# Side-chain replacements in an antibody Fv against an excisionase-family protein

The target was an excisionase-family DNA binding domain protein from Ktedonobacterales.

Target sequence: MEDENFLTIEEACARLKISRRTLERYTTNGRIRRYRRGVRVYYKSSDVDKLEQELEEYKPEDLQEDK

Starting Fv, numbered sequentially along the heavy (H:) and light (L:) chains, whose prefixes distinguish binder from target residues: VH: QVHLQQSGAELLRPGTSVKMSCKASGYTNTVYDMGWTKQRPGHGLEWIGDIESVFGETNYNEKFKGKATLTADKSSSTAYMQFSSLTSEDSAIYYCARDGYDEEDDQDVTYWGQGTSVTVSS VL: DIILTQDELSNPVTSGESVSISCRSSKSSLDSDYANDVNWFLQRPGQSPQLLIYLISKRASGVSDRFSGSGSGTDFTLEISRVKAEDVGVYYCQQMFGLPLTFGGGTKLEIK

Modelled complex:
Amino acid sequence: MEDENFLTIEEACARLKISRRTLERYTTNGRIRRYRRGVRVYYKSSDVDKLEQELEEYKPEDLQEDK
Amino acid sequence: QVHLQQSGAELLRPGTSVKMSCKASGYTNTVYDMGWTKQRPGHGLEWIGDIESVFGETNYNEKFKGKATLTADKSSSTAYMQFSSLTSEDSAIYYCARDGYDEEDDQDVTYWGQGTSVTVSS
Amino acid sequence: DIILTQDELSNPVTSGESVSISCRSSKSSLDSDYANDVNWFLQRPGQSPQLLIYLISKRASGVSDRFSGSGSGTDFTLEISRVKAEDVGVYYCQQMFGLPLTFGGGTKLEIK
Repeated sequence: MEDENFLTIEEACARLKISRRTLERYTTNGRIRRYRRGVRVYYKSSDVDKLEQELEEYKPEDLQEDK
Repeated sequence: QVHLQQSGAELLRPGTSVKMSCKASGYTNTVYDMGWTKQRPGHGLEWIGDIESVFGETNYNEKFKGKATLTADKSSSTAYMQFSSLTSEDSAIYYCARDGYDEEDDQDVTYWGQGTSVTVSS
Repeated sequence: DIILTQDELSNPVTSGESVSISCRSSKSSLDSDYANDVNWFLQRPGQSPQLLIYLISKRASGVSDRFSGSGSGTDFTLEISRVKAEDVGVYYCQQMFGLPLTFGGGTKLEIK
């Protein structure tokens, strides 16, 4: 059983290395689920890890190759 | 040190189409949103839409649906906007703006292109 | 569409003074999951817009601490202290908490 840590919007952006606007788009489009506690929005750490892996698969060929 | 270079000025006739470009350079992070904004004298700034770099997903201002088409070429780091059925109301400066994440400062960052001037005349 | 209304400055500003620029939204940002998504831009004559403030109150990298932002709900303010000649231009607020994204009509800053 994995630890179900929840991340704030700011923490998710930092982990994924995406802007807040991009995170909002992915949320709205269903690529990542948001969770609520009161008026605050959160993301599951495990969901963020999955999205991070998916984003790594889409690197353009003409960028840095040694990553 | 991201730089956005937009294509050159266009002088066009009504009823034609134009496709303008916005090329990013000097950037290693490949996940971003490229937005497009119209500016006419006396009308301020109007958001046209944006395109996301990884999945190619778009949002359009309803006012510009059917008029603007946003695309991107991942391999060349270039985003495109095509306008169809040009009229004099389309005469404006068009800006691209890249919303991304700056890993060094752990913050959002926005870079603007220099603008593409479009003039539609008969 | 969410309408952002910016008032005109009533008088040109004397160099060294402080000025406040208002932005009022037709819909409360507090109704959105992303209530802090309000930005401020400066467009100097003949230039592209430049981001000054994001998330209501955060200064973009390289922006002078003479600029500060505040507000919530429907009312947002940009403050500029010790106004300089280089601050001349048009200031736009932008909301990103509702679609379509919209800008205010702009507030022109002039120095007498």

All structures and outcomes described here were predicted by computation, not measured.

## 1. H:T30L, H:D50L and L:L101F

H:T30 had rested against L63, H:D50 had formed salt bridges with R21 and R25, and L:L101 had grazed R21. Together, the replacements decreased the binder's predicted affinity. The complex could not be modelled reliably, so the new contacts were unknown. Losing the acid beside the arginines was a plausible cause, though not an isolated one.

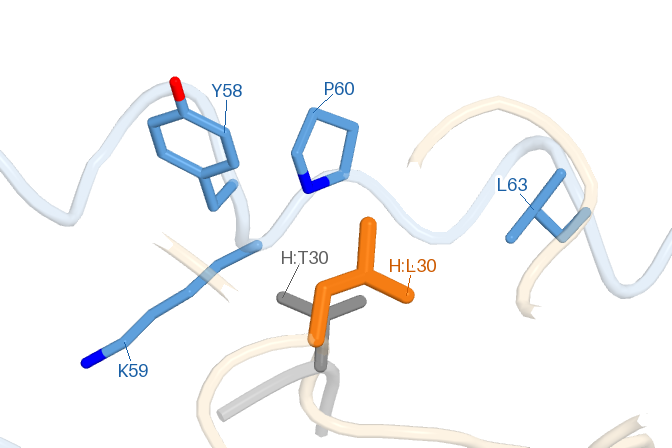
H:T30L is shown near Y58, K59, P60 and L63, with the old side chain gray, the new one orange and target residues blue. Dashes in these pictures mark polar contacts in a single prediction; a bond that most other predictions lack is treated as absent in the text.

## 2. L:Y34F

L:Y34 had contacted I9 and E24 and hydrogen-bonded to Y43. The replacement made the binder stick more tightly in the prediction and entered the working design. Phenylalanine gave up the hydrogen bond but lay against I9, R20, L23 and E24, and an unfavorable approach of L:D37 to E24 disappeared. This partly hydrophobic patch apparently suited a ring without a hydroxyl.

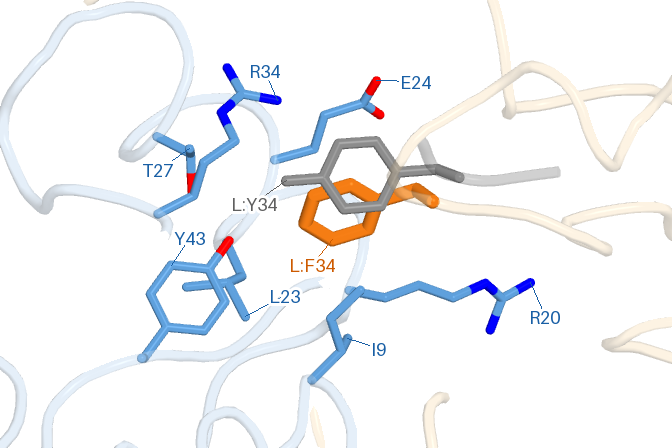
L:Y34F is shown with I9, R20, L23, E24 and Y43.

## 3. H:G100E

H:G100 had only brushed S19. With glutamate, the binder was predicted to bind about as well as before, and the replacement was not kept. The new side chain also made little contact, suggesting a tolerant position.

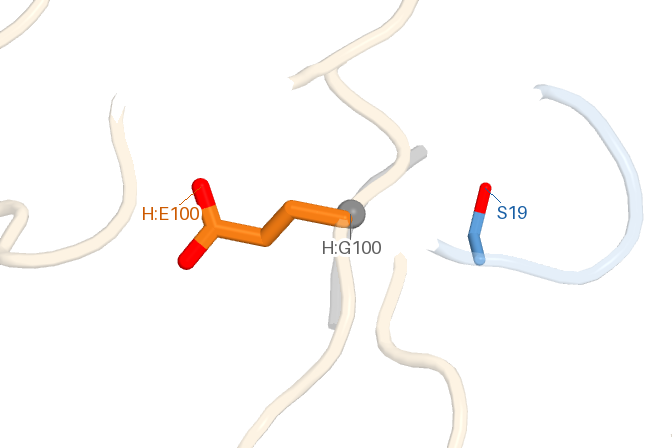
H:G100E is shown beside S19.

## 4. H:Y32F

H:Y32 had made marginal contact with T22. Modelled engagement was reduced relative to the working design, which was retained. Phenylalanine remained just as peripheral. L:D37 again approached the like-charged E24, but the contacts offered no clear explanation.

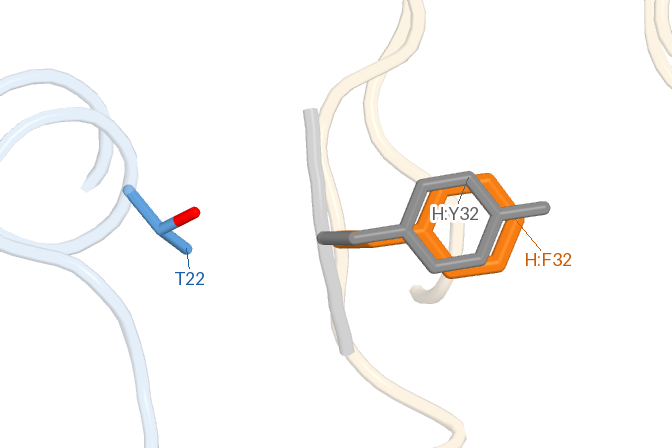
H:Y32F is shown beside T22.

## 5. H:T58S

H:T58 had lain at the edge of R25. Predicted binding persisted essentially unchanged, and threonine stayed. Serine was similarly remote, while neighboring H:N59 gained hydrogen bonds to R21 and R25 without evident benefit.

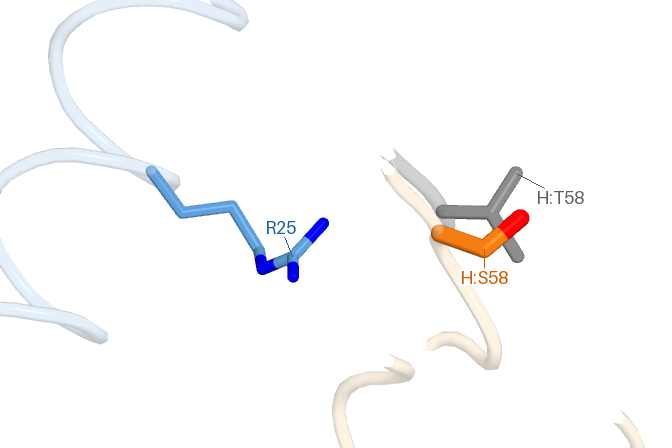
H:T58S is shown beside R25.

## 6. L:L55E

L:L55 had leaned on R20. Introducing glutamate left the computed affinity about the same, and it was not adopted. It kept that contact and added a salt bridge to R20, but L:D37 moved near E24. That repulsion, or the cost of stripping water from the charges, may have offset the gain.

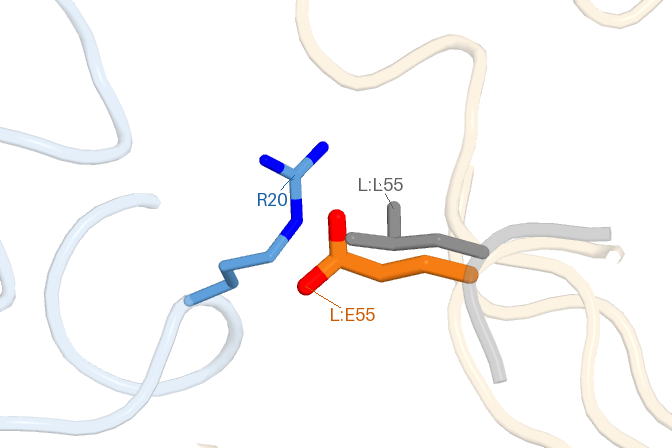
L:L55E is shown beside R20.

## 7. H:D50Y, L:F34R and L:F97H

H:D50 had paired with R21 and R25, L:F34 had covered I9, R20, L23 and E24, and L:F97 had grazed E24. The combination sharply decreased predicted affinity and was discarded. The binder shifted: H:Y50 lay against R25, L:R34 formed a salt bridge with E24 and a hydrogen bond to T28, and L:H97 made no lasting contact. The new polar bonds probably could not repay the loss of both the acid and the hydrophobic ring.

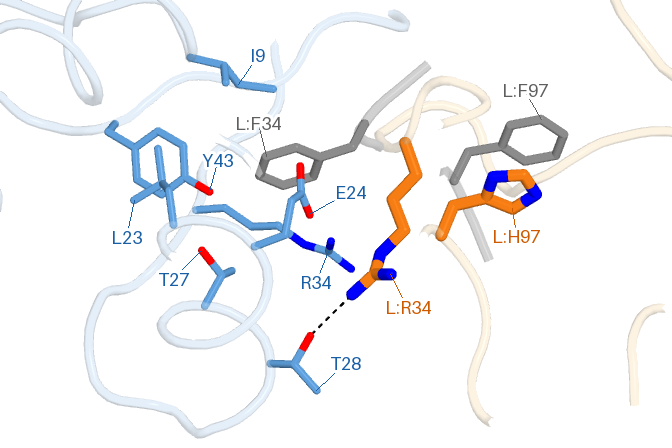
L:F34R and L:F97H are shown with I9, L23, E24 and T28.

## 8. H:V31F

H:V31 had sat against I18 and Y26. Phenylalanine made the modelled binder stick far less tightly, so valine stayed. The ring met the target's L55 instead, while H:D33 lost its packing against R21, and H:E57 and H:D108 lost backbone hydrogen bonds. The site was probably too tight for the larger side chain.

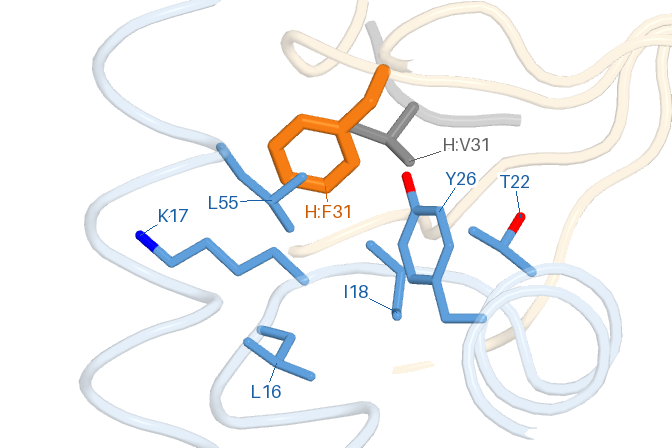
H:V31F is shown with I18, Y26 and L55.

## 9. H:D33H

H:D33 had contacted R21, hydrogen-bonded to T22 and formed a salt bridge with R25. With histidine, the binder ended up binding worse in the prediction, and the replacement was dropped. Histidine kept the hydrogen bond and pressed against T22 and R25, but lost the R21 contact and the salt bridge. Its bulk may have fitted poorly between the arginines.

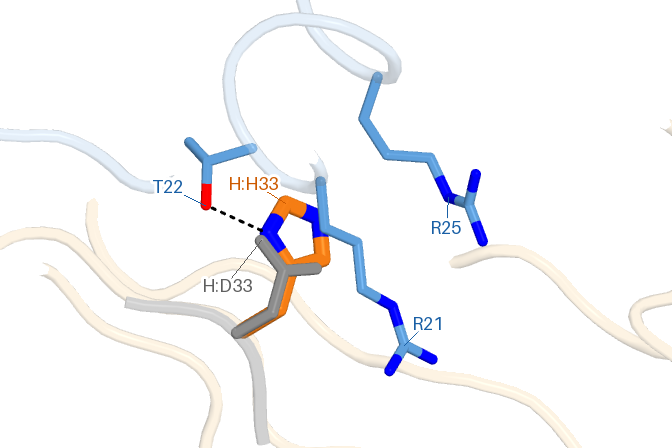
H:D33H is shown with R21, T22 and R25.

## 10. H:T58E

H:T58 had scarcely reached R25. Predicted engagement with glutamate was comparable to that of the working design, which was kept. No salt bridge formed, suggesting that this position was poorly placed to use the nearby charge.

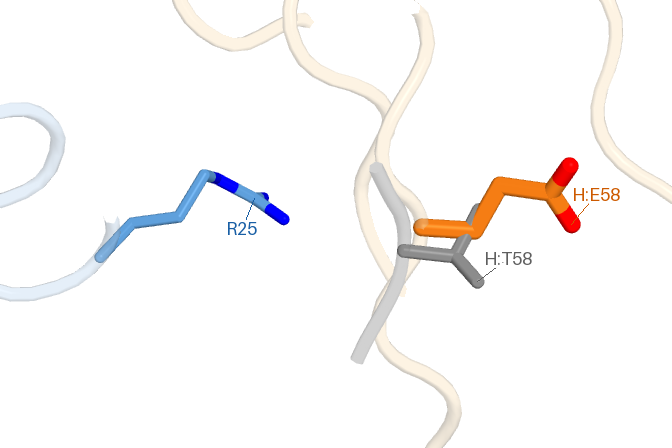
H:T58E is shown beside R25.

## 11. H:E57Y

H:E57 had made a backbone hydrogen bond with R25, a hydrogen bond to N29 and a salt bridge with R31. Computed binding held roughly level, and glutamate remained. Tyrosine spread across R25, Y26, N29 and R31 and hydrogen-bonded to R31, apparently trading charge pairing for broader contact of similar value.

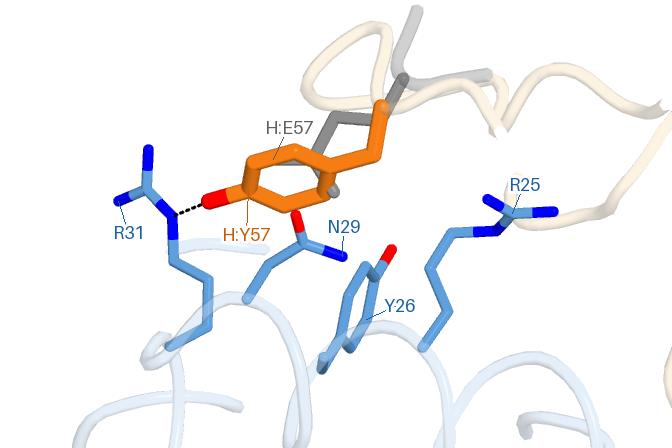
H:E57Y is shown with R25, Y26, N29 and R31.

## 12. H:E52L, H:V54L and L:D37S

H:E52 had contacted R25 and hydrogen-bonded to Y26, H:V54 had rested on L55 and Y58, and L:D37 had paired with R20. Introducing the set greatly decreased expected affinity, and it was discarded. In a shifted pose, H:L52 touched N29, H:L54 contacted E54, L55 and Y58, and L:S37 hydrogen-bonded to E24. H:N29 also lost its bond to the K17 backbone. Removing polar anchors may have unseated the binder, but no replacement could be singled out.

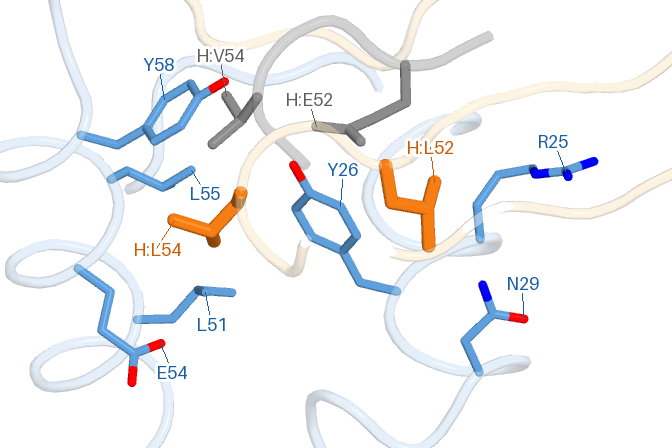
H:V54L and H:E52L are shown with R25, Y26, N29, L55 and Y58.

## 13. H:D50Q

H:D50 had formed salt bridges with R21 and R25. Glutamine greatly decreased predicted affinity and was not kept. It hydrogen-bonded to R21 but left R25, and L:D37 lost its salt bridge with R20. Consistent with the leucine and tyrosine combinations, this isolated replacement suggested that the site needed negative charge, not merely polarity.

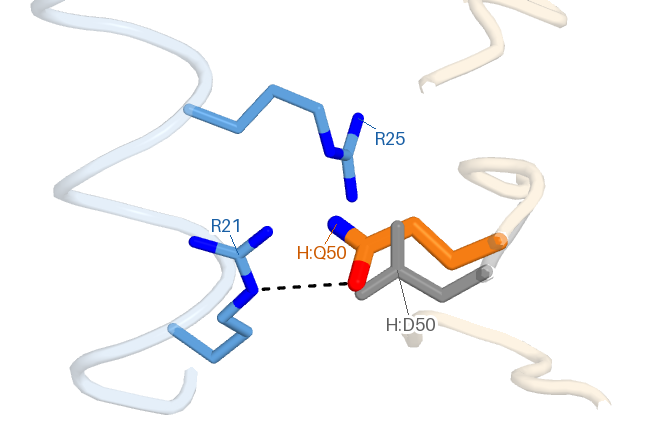
H:D50Q is shown with R21 and R25.

## 14. H:D33T, H:G100E and H:Y101R

H:D33 had engaged R21, T22 and R25, H:G100 had brushed S19, and H:Y101 had lain along A14, K17 and I18. The modelled binder stuck more tightly, and all three replacements entered the working design. H:R101 kept tyrosine's contacts, reached C13 and formed a salt bridge with E10. H:T33 retained R21 and T22, H:E100 stayed peripheral, and H:D99 gained a salt bridge with R21.

Because H:G100E alone had been neutral, the benefit probably came from one or both of the others. Threonine also gave up the R25 salt bridge, suggesting that histidine's earlier problem had been fit more than charge.

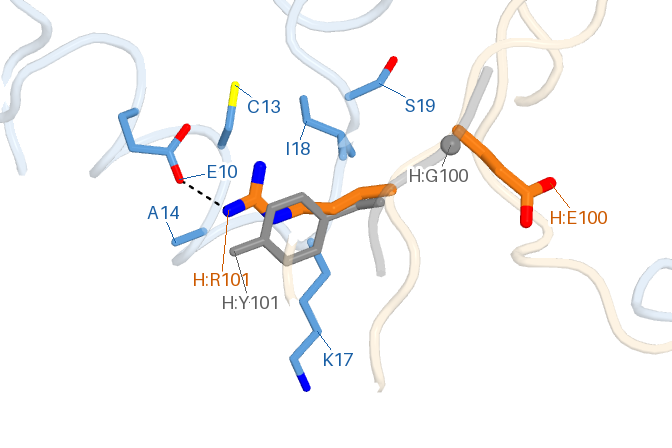
H:Y101R and H:G100E are shown with E10, C13, A14, K17, I18 and S19.

## 15. H:E57T, H:E100D and L:L55F

H:E57 had bonded with N29 and R31, H:E100 had grazed S19, and L:L55 had contacted R20. The binder ended up with weaker predicted binding, and the set was dropped. H:T57 merely touched N29, while the other two positions kept their contacts. Unlike tyrosine, threonine offered nothing in place of the R31 salt bridge, a likely but unisolated cause.

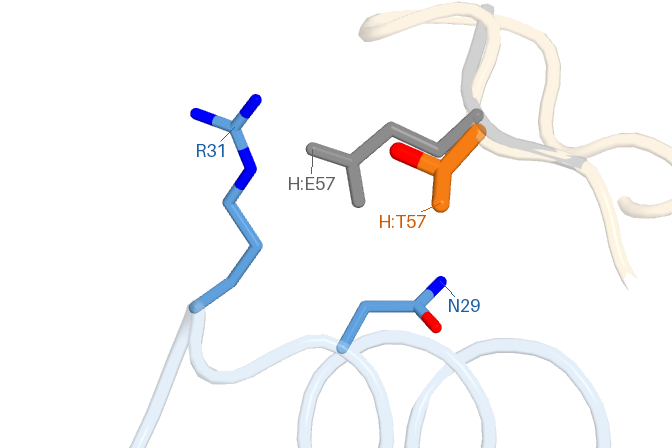
H:E57T is shown with N29 and R31.

## 16. L:M96A

L:M96 had pressed against R21. Predicted engagement improved, and alanine joined the working design. It only grazed R21 and E24, but its neighbors rearranged: L:D37 switched its salt bridge from R20 to R21, L:N36 hydrogen-bonded to R20, and H:F55 reached L51. H:D50 released R21 but kept R25. Removing bulk may have let the arginines settle with better partners.

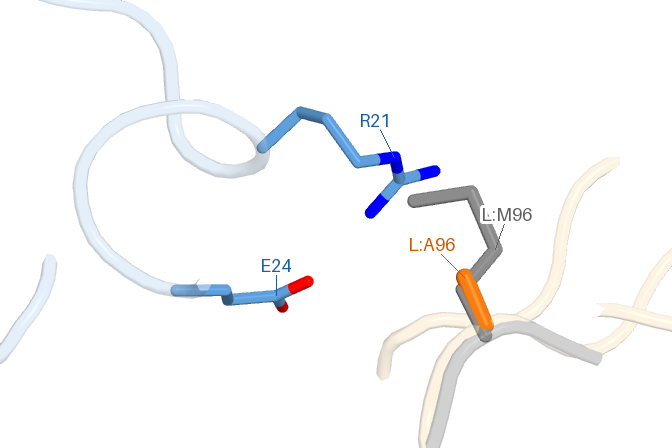
L:M96A is shown with R21 and E24.

## 17. H:G26V, H:Y32V and L:L55K

H:G26 had made no stable target contact, H:Y32 had grazed T22, and L:L55 had rested on R20. Computed binding deteriorated sharply, and the set was discarded. L:K55 formed a salt bridge with E10 but placed positive charge beside R20. Neither valine gained contact, and H:N29 and H:T33 lost backbone hydrogen bonds to K17 and T22. Repulsion, distortion of the first heavy-chain loop, or both may have been responsible.

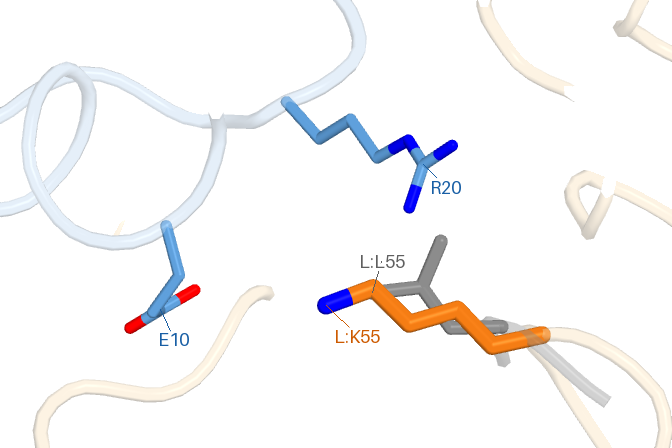
L:L55K is shown with E10 and R20.

## Overall best design

The best design came from trial 16 and carried H:D33T, H:G100E, H:Y101R, L:Y34F and L:M96A. It was predicted to bind far better than the starting Fv, with a confidently modelled interface.

Final sequence: VH: QVHLQQSGAELLRPGTSVKMSCKASGYTNTVYTMGWTKQRPGHGLEWIGDIESVFGETNYNEKFKGKATLTADKSSSTAYMQFSSLTSEDSAIYYCARDERDEEDDQDVTYWGQGTSVTVSS VL: DIILTQDELSNPVTSGESVSISCRSSKSSLDSDFANDVNWFLQRPGQSPQLLIYLISKRASGVSDRFSGSGSGTDFTLEISRVKAEDVGVYYCQQAFGLPLTFGGGTKLEIK

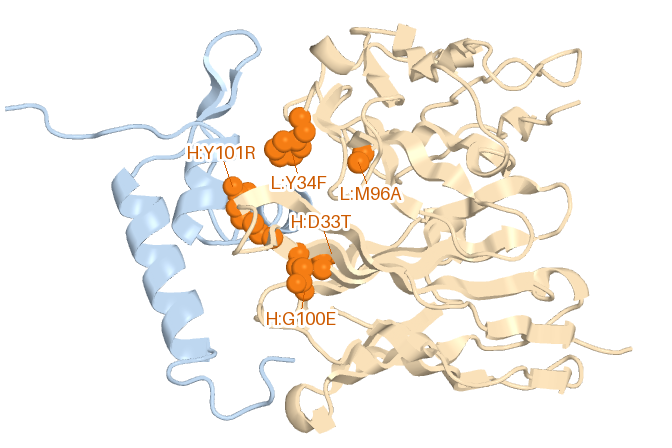
The final complex is shown with the target pale blue, the binder pale orange and side chains differing from the start as orange spheres.

## What the predictions favored

The predictions favored acids facing the target's arginines, most clearly H:D50 at R25. H:D99 and L:D37 paired with R21, and L:D33 with R34 and R36, although none of these was varied alone. At R31, either glutamate or tyrosine served at H:57. Small residues near R21, threonine at H:33 and alanine at L:96, were compatible with this network, while arginine at H:101 reached the acidic E10.

Hydrophobic contact was favored from phenylalanine at L:34 against I9 and compact valine at H:31 against I18. H:V54 and H:F55 covered the patch around Y26, L51, L55 and Y58, with H:E52 hydrogen-bonding to Y26.

The predictions argued against neutralizing H:D50, placing bulky rings at H:31 or H:33, replacing H:Y32 and, less certainly, putting positive charge beside R20. Replacements at H:58 and H:100 offered little by themselves, and an added salt bridge did not by itself ensure better predicted binding.